Engineer: The target is coenzyme PQQ synthesis protein D from Clostridia.

Target sequence: MSRVKIKDRNYLEQIPVKNPEFPWKENEQGIVTVDMVHKGLFDKLAQKLWITPKVSHIKLDRFGSFVWKQIDGSRSLIEIGILVKEEFGDKAEPLYERLAKYFDMLKNNRFVSYRKQ

Starting minibinder: DDDDYLGMLTFYFEDDDIDFYIEIIQYIDDDKDIKATVYVYDKNGKFIFKEILSDFSNEEEILEYVLKKLLNQ

Structure prediction before any mutation:
């Protein structure tokens, strides 16, 4: 079932905003790389071990890159989904399950936040 | 067929002392459960190990876990 629960309907109406602390670039093919600068407690412990990088480069696949570029602080997940369906057609299915999971990952990694009222 | 693929993230590092990279691949399985698998490779693309994500909430936890596992070799 691709439908979300009733309590989850408001989730797709949320408006994501990119975290400005994570720079990003796209290449000529539209593939996005996000730079994660490791700060705070994790960086302090990891630098003690001498092998943890201060910056991770996170390369997104084609689907993730397209979605990332549609995040403008004005579009809801529903509106982004419409653009994703236009771009990928049936390859986007199951559309809102994929989007919801992708945004959960972005939120949990602090790449995005959701706009407040 | 393979409509269950959700996406892939690839982690690369700027530090010359880091000689591995990480792929995180997510799927929807036949039971409609979302699964995520972490694959770790050396710089030549040789497989080192994989780990199935069930309780990790962010990339820094994954990176810390991978580093600890590699150091305990």
């Amino acid at each position: 079932m691709s439908r979300v629960k009733i309590k989850d309907r408001n989730y797709l109406e949320q408006i994501p905003v990119k975290n400005p602390e994570f720079p990003w670039k796209e290449n000529e093919q539209g593939i996005v790389t996000v730079d994660m600068v490791h700060k705070g407690l994790f960086d302090k412990l990891a630098q003690k071990l001498w092998i943890t990088p201060k910056v991770s480069h996170i390369k997104l696949d084609r689907f993730g890159s397209f979605v990332w570029k549609q995040i403008d602080g004005s579009r809801s997940l529903i509106e982004i989904g419409i653009l994703v369906k236009e771009e990928f057609g049936d390859k986007a299915e199951p559309l809102y399950e994929r989007l919801a999971k992708y945004f959960d990952m972005l939120k949990n990694n602090r790449f995005v936040s959701y706009r407040k009222q | 067929d393979d409509d269950d693929y959700l996406g892939m993230l690839t982690f690369y590092f700027e530090d010359d002392d880091i000689d591995f990279y990480i792929e995180i691949i997510q799927y929807i399985d036949d039971d409609k459960d979302i699964k995520a698998t972490v694959y770790v490779y050396d710089k030549n693309g040789k497989f080192i190990f994989k780990e199935i994500l069930s309780d990790f909430s962010n990339e820094e936890e994954i990176l810390e876990y991978v580093l600890k596992k590699l150091l305990n070799q």

Analyst: All the structures and binding outcomes here come from a model, and none is a measurement.

Engineer: How should the Y12Q+E64F mutant rank against the starting design?

Analyst: Below it, by prediction. Y12, on the binder's first strand, pairs its backbone with target H57 and rests against H57 and K59, while E64, on the binder's helix, lies against target F42. The model cannot place the mutant reliably, so neither swap can be singled out. The starting design remains the working design.

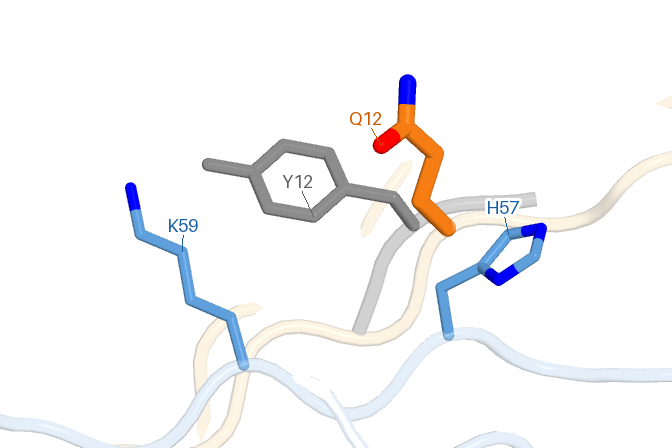
Y12Q beside target H57 and K59, with the old side chain gray, the new one orange and target residues blue. Throughout, dashed lines are the polar contacts of just the one model drawn; the text goes by what most predictions agree on, which may be fewer bonds.

Engineer: Is E60K+L63A a favourable change?

Analyst: It is predicted to be neutral, so we leave it. On the helix, E60 gives up a salt bridge with target R110 and contact with M36, and the lysine only brushes N109. Shortening L63 removes its contact with target F42. Apparently these helix contacts contribute little here.

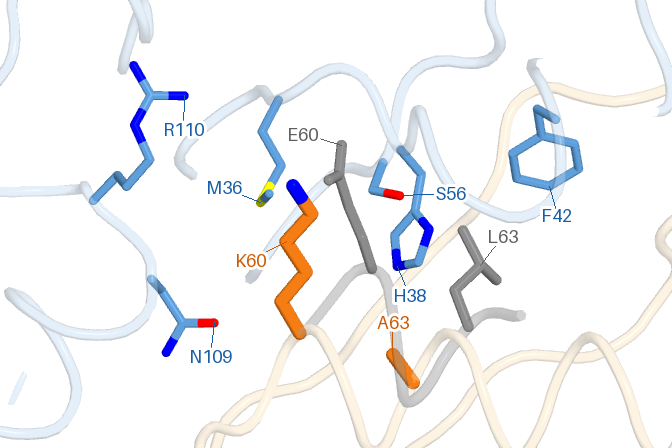
E60K+L63A with target M36, H38, F42, S56, N109 and R110.

Engineer: After D15S, how well is the binder expected to bind?

Analyst: Far better, the model predicts, and this becomes the working design. In the loop after the first strand, aspartate grazes target P53, whereas serine grazes I51. The pose shifts: binder G7 gains a backbone hydrogen bond to target D61 and binder L9 reaches target Y102, although binder E14 loses its hydrogen bond to target H57. Removing a charge from this acidic stretch may let the strand settle better, since the serine itself touches so little.

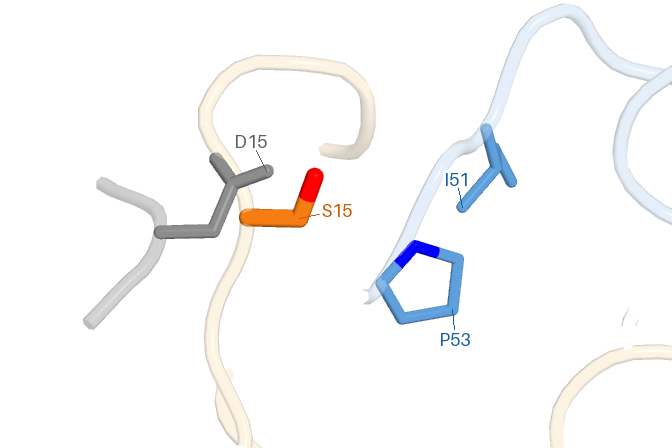
D15S near target I51 and P53.

Engineer: Where does D4S+N58S rank against the working design?

Analyst: Level with it in the predictions, and it is not kept. D4, near the binder's N-terminus, loses only a faint contact with target D61. N58, in the loop before the helix, hydrogen-bonds to the backbone of target N108 and touches N108 and N109. Serine retains just the N109 contact, so that hydrogen bond seems dispensable in this pair.

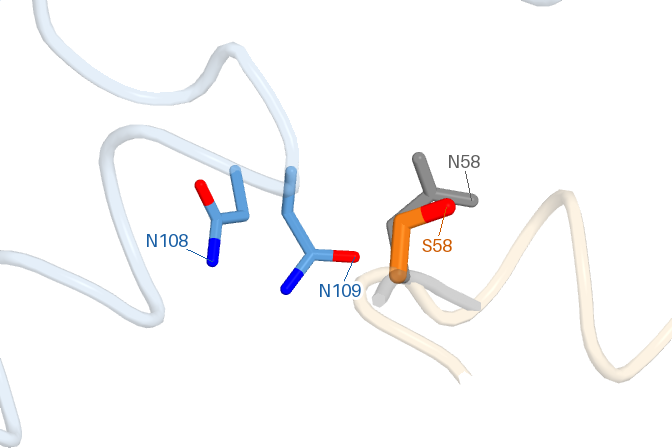
N58S beside target N108 and N109.

Engineer: Would D17M+N58H be favourable?

Analyst: No, it is predicted to be unfavourable. Binder loop residue D17 lightly touches target W50, I51 and T52, and methionine settles against W50. Histidine at 58 keeps the contact with target N109 but loses the bond to N108. Serine loses that too without harm, so the cost may come from histidine's bulk or from the methionine.

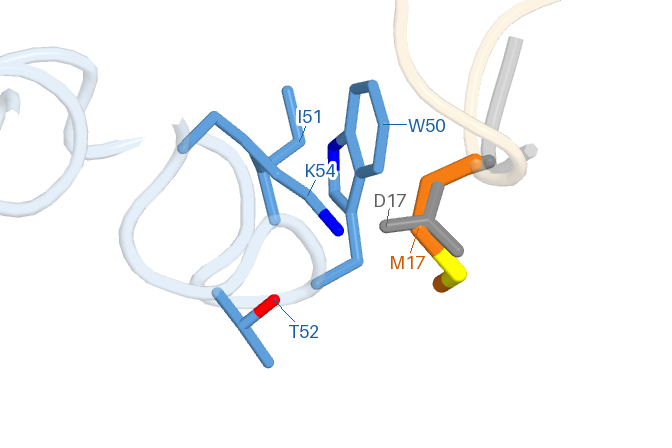
D17M with target W50, I51, T52 and K54.

Engineer: How well does the binder do with E59D?

Analyst: It is predicted to bind less well than before. Both residues, at the start of the helix, make a backbone hydrogen bond to target N109. Aspartate has the same charge with less reach and suits helices less well, but the contacts do not explain the drop.

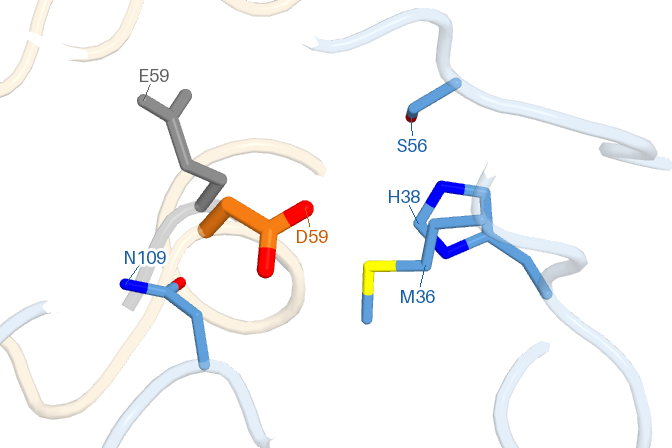
E59D with target M36, H38, S56 and N109.

Engineer: How should N58L be ranked?

Analyst: Below the working design, as modelled. The hydrogen bond to target N108 goes, and leucine only skims N108, N109 and R110. Since serine is tolerated, I infer that this polar patch suits a compact polar residue better than a larger greasy one.

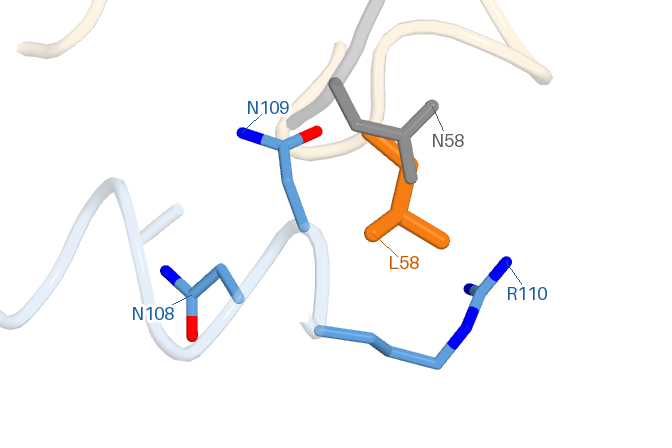
N58L near target N108, N109 and R110.

Engineer: Is Y27P+N58H a favourable pair?

Analyst: No, the prediction is far worse, with no dependable bound pose. Y27, on the binder's second strand, has only slight contact with target M105, while N58 supplies the bond to target N108. Proline lacks the backbone NH used in strand pairing and could disrupt the binder's sheet, though the histidine may share the blame.

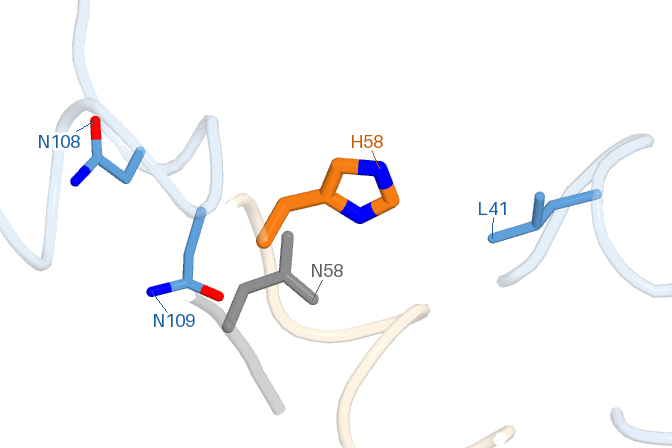
N58H with target L41, N108 and N109.

Engineer: After I28Q+E59I, how well is it predicted to bind?

Analyst: About as well as before, the model predicts, so the working design stands. On the second strand, I28 lies against target K101 and Y102. Glutamine keeps K101 and trades Y102 for a hydrogen bond to the backbone of R98. Isoleucine at 59 retains the backbone bond to target N109 and also leans on it, while binder D3 gains salt bridges with target R62 and K91. Gains and losses may cancel.

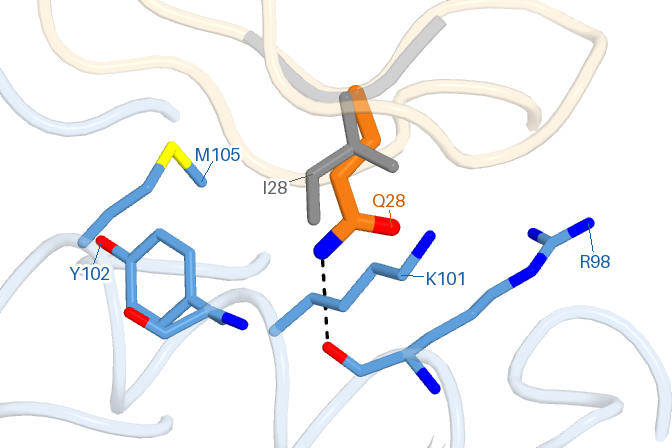
I28Q with target R98, K101, Y102 and M105.

Engineer: Where does Y12I rank?

Analyst: Level with the working design by prediction, and it is not adopted. Isoleucine, which suits strands well, preserves the backbone pairing with target H57, and binder F13 gains contact with target F42. This position appears to need its backbone pairing more than its aromatic ring.

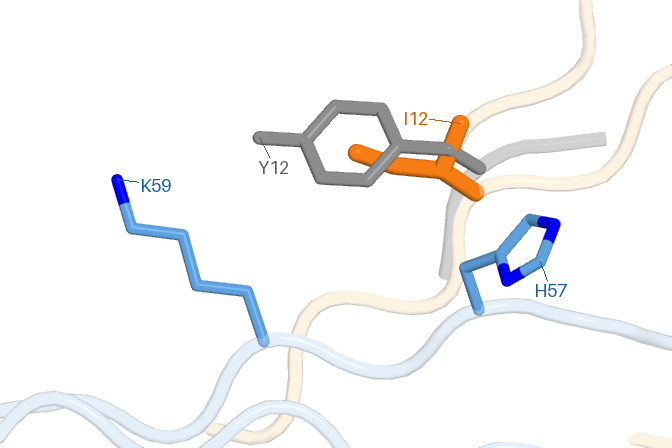
Y12I beside target H57 and K59.

Engineer: Is S57G favourable?

Analyst: The model calls it neutral, so serine stays. Either residue in this binder loop just grazes target N108, leaving little to lose with the side chain. Elsewhere, binder D4 gains backbone pairing with target R62, while binder M8 and E60 each loosen slightly.

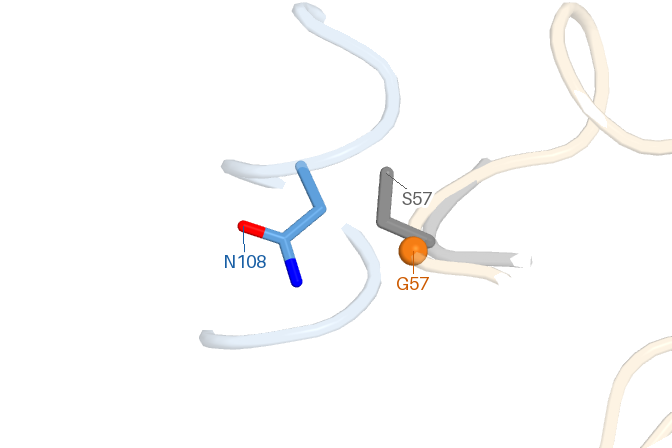
S57G near target N108.

Engineer: How well is the L67R mutant expected to bind?

Analyst: About as well as before, by prediction, and it is set aside. L67, on the helix, rests against target L45, whereas arginine finds no lasting partner. Binder E60 also loses its contacts with target M36 and H38. This again suggests that the helix is a secondary part of the interface.

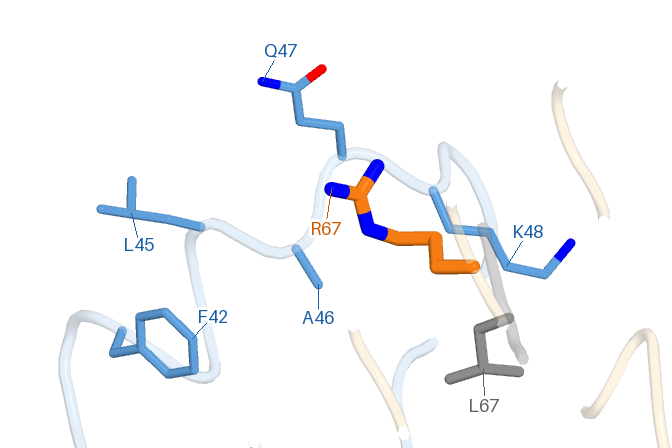
L67R with target F42, L45, A46, Q47 and K48.

Engineer: How should F11W+D17V rank?

Analyst: Below the working design, according to the model. F11, on the first strand, sits against target H38, S56 and I58, and the larger tryptophan loses H38. Valine at 17 rests on target I51 in place of aspartate's light contacts along W50 to T52. A salt bridge between binder D16 and target K54 appears but does not rescue the pair. Either the bigger ring or the less polar loop could be responsible.

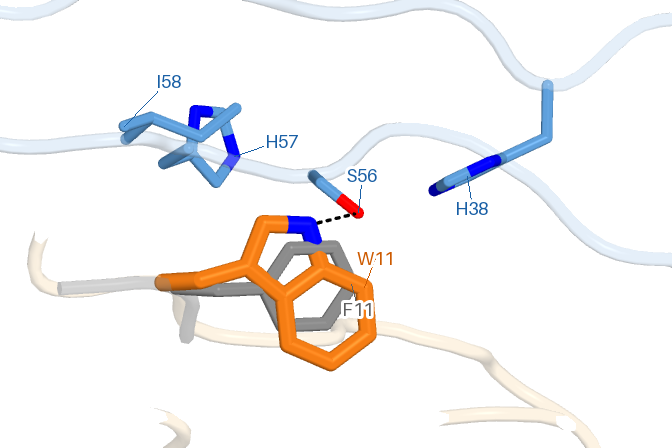
F11W with target H38, S56, H57 and I58.

Engineer: Is D2E+M8S a favourable change?

Analyst: Yes, strongly so in the prediction, and it becomes the working design. Position 2, at the N-terminus, has no persistent target contact either way. Just before the first strand, serine at 8 keeps methionine's backbone bonds to target D61 without pressing against it. Farther along, binder E14 pairs with the backbone of target V55, binder S15 hydrogen-bonds to target T52, and binder D16 touches T52 too. A small polar residue beside D61 may help the whole strand seat, but neither swap is tested alone.

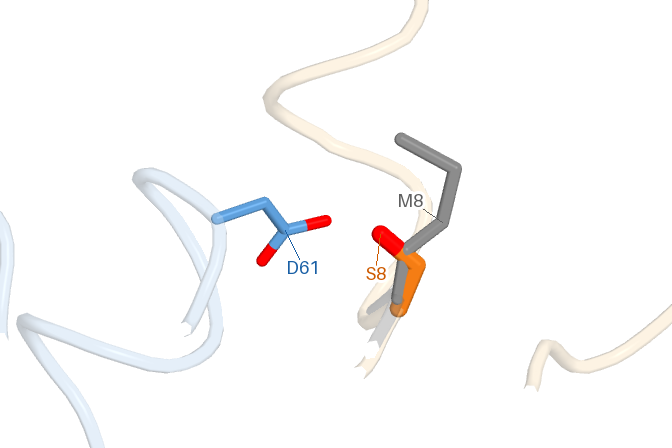
M8S beside target D61.

Engineer: After L6I+D17Q, how well is it predicted to bind?

Analyst: Less well than the new working design, as modelled. In the N-terminal loop, L6 makes a backbone hydrogen bond to target D61, while isoleucine only brushes D61 and R98. D17 now nestles against target W50, I51 and T52, hydrogen-bonding to the latter two. The longer glutamine hardly reaches them, and binder S15 and D16 lose T52 as well. Aspartate's short reach may suit this loop, though L6I could contribute.

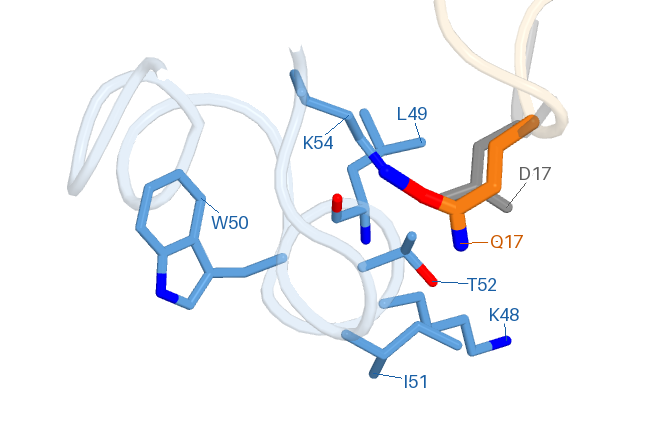
D17Q with target K48, L49, W50, I51, T52 and K54.

Engineer: Where does L6I+E14S rank?

Analyst: Far below the working design, as predicted by the model. Position 6 again loses its bond to target D61. At the end of the first strand, serine loses E14's backbone pairing with target V55. Binder L9 also leaves target I58, and binder F13 leaves target H38 and K54, which suggests loosening along the strand.

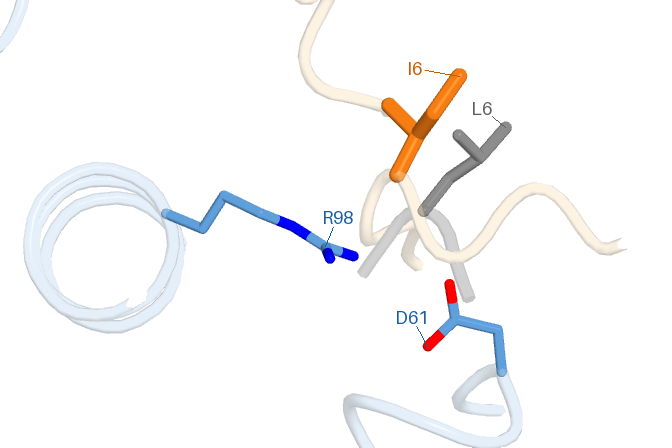
L6I near target D61 and R98.

Engineer: Is E14S favourable by itself?

Analyst: No, it is predicted to be far worse, so this swap can do the damage without L6I. The pairing with target V55 disappears and serine makes no stable contact. Binder S15 and D16 lose target T52, and binder D17 loses its bond to target I51. Glutamate may help position the strand end and loop, although a backbone contact does not reveal why the side chain matters.

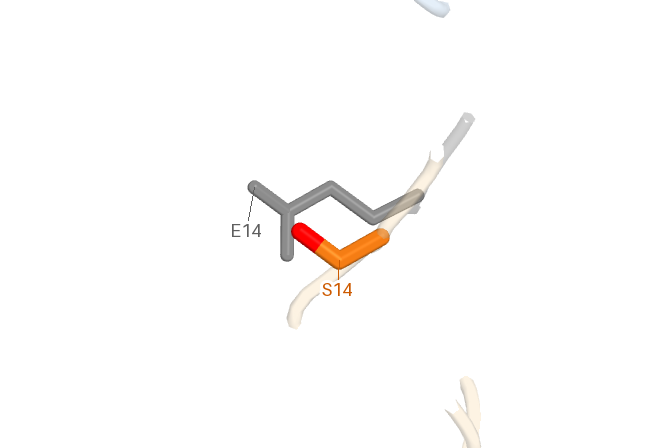
E14S, with no target residue close enough to be drawn.

Engineer: How well is the binder expected to bind after L67I?

Analyst: About as well as before in the predictions, so leucine stays. The helix residue moves from target F42 to L45 and W50, exchanging one hydrophobic contact for another. With arginine also tolerated earlier, this position looks permissive.

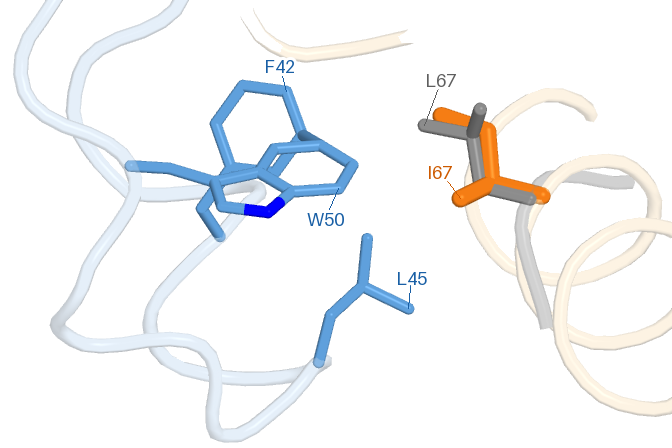
L67I with target F42, L45 and W50.

Engineer: How should K32L be ranked?

Analyst: Level with the working design in the predictions, and it is not kept. K32, on the binder's third strand, touches target P94 and E97 and makes a backbone hydrogen bond to K101. Leucine retains only E97. Binder D17 gains a salt bridge with target K54, while binder E14, S15 and D16 lose their contacts with target V55 and T52. Those losses are tolerated here, so they cannot fully explain E14S.

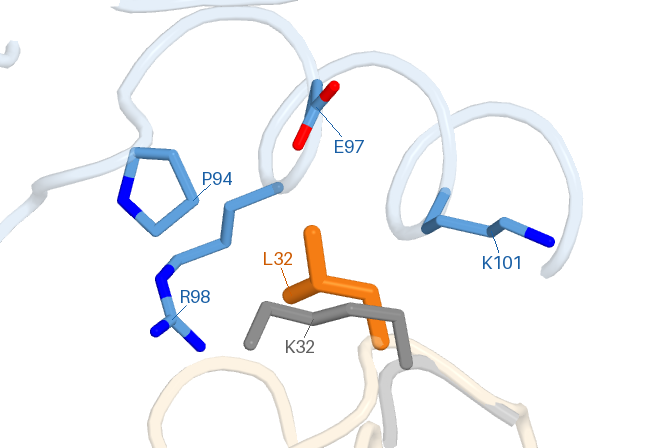
K32L with target P94, E97, R98 and K101.

Engineer: Which design comes out best overall?

Analyst: The one carrying D2E+M8S+D15S. It is predicted to bind far better than the start, and its interface is modelled with confidence.

Final sequence: DEDDYLGSLTFYFESDDIDFYIEIIQYIDDDKDIKATVYVYDKNGKFIFKEILSDFSNEEEILEYVLKKLLNQ

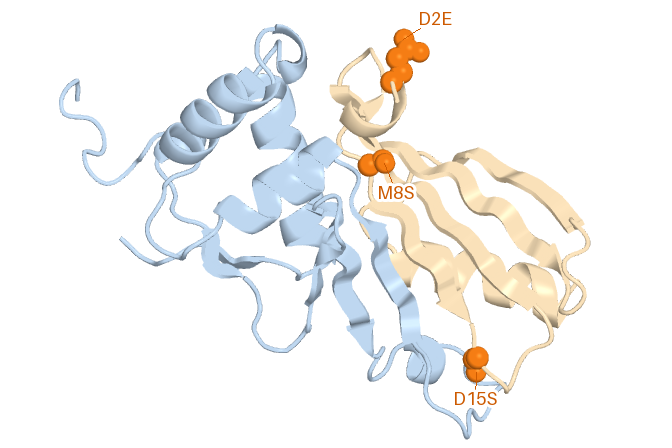
The final complex, with the target pale blue, the binder pale orange and side chains that differ from the start as orange spheres.

Engineer: What does this target want from a binder?

Analyst: The predictions favor a strand running along the target's exposed backbone, with binder S8, T10, Y12 and E14 pairing with target D61, K59, H57 and V55. Hydrophobic side chains lie between them: binder L9 meets target I58, L60, Y102, M105 and L106, F11 meets I58 and F111, and F13 meets H38 and F42. Binder I28 and I34 cover target M105.

On the binder, the clearest preferences are glutamate at 14, serine rather than aspartate at 15, and serine at 8 together with E2. Aspartate at 17 fits the target's W50 to T52 loop, though its replacements all come in pairs. Position 58 seems to prefer a compact polar residue, while 57 and 67 are forgiving and 12 accepts isoleucine.

The predictions argue against E14S, E59D and N58L individually. Y12Q, E64F, Y27P, N58H, F11W and L6I deserve caution, although each appears only alongside another swap.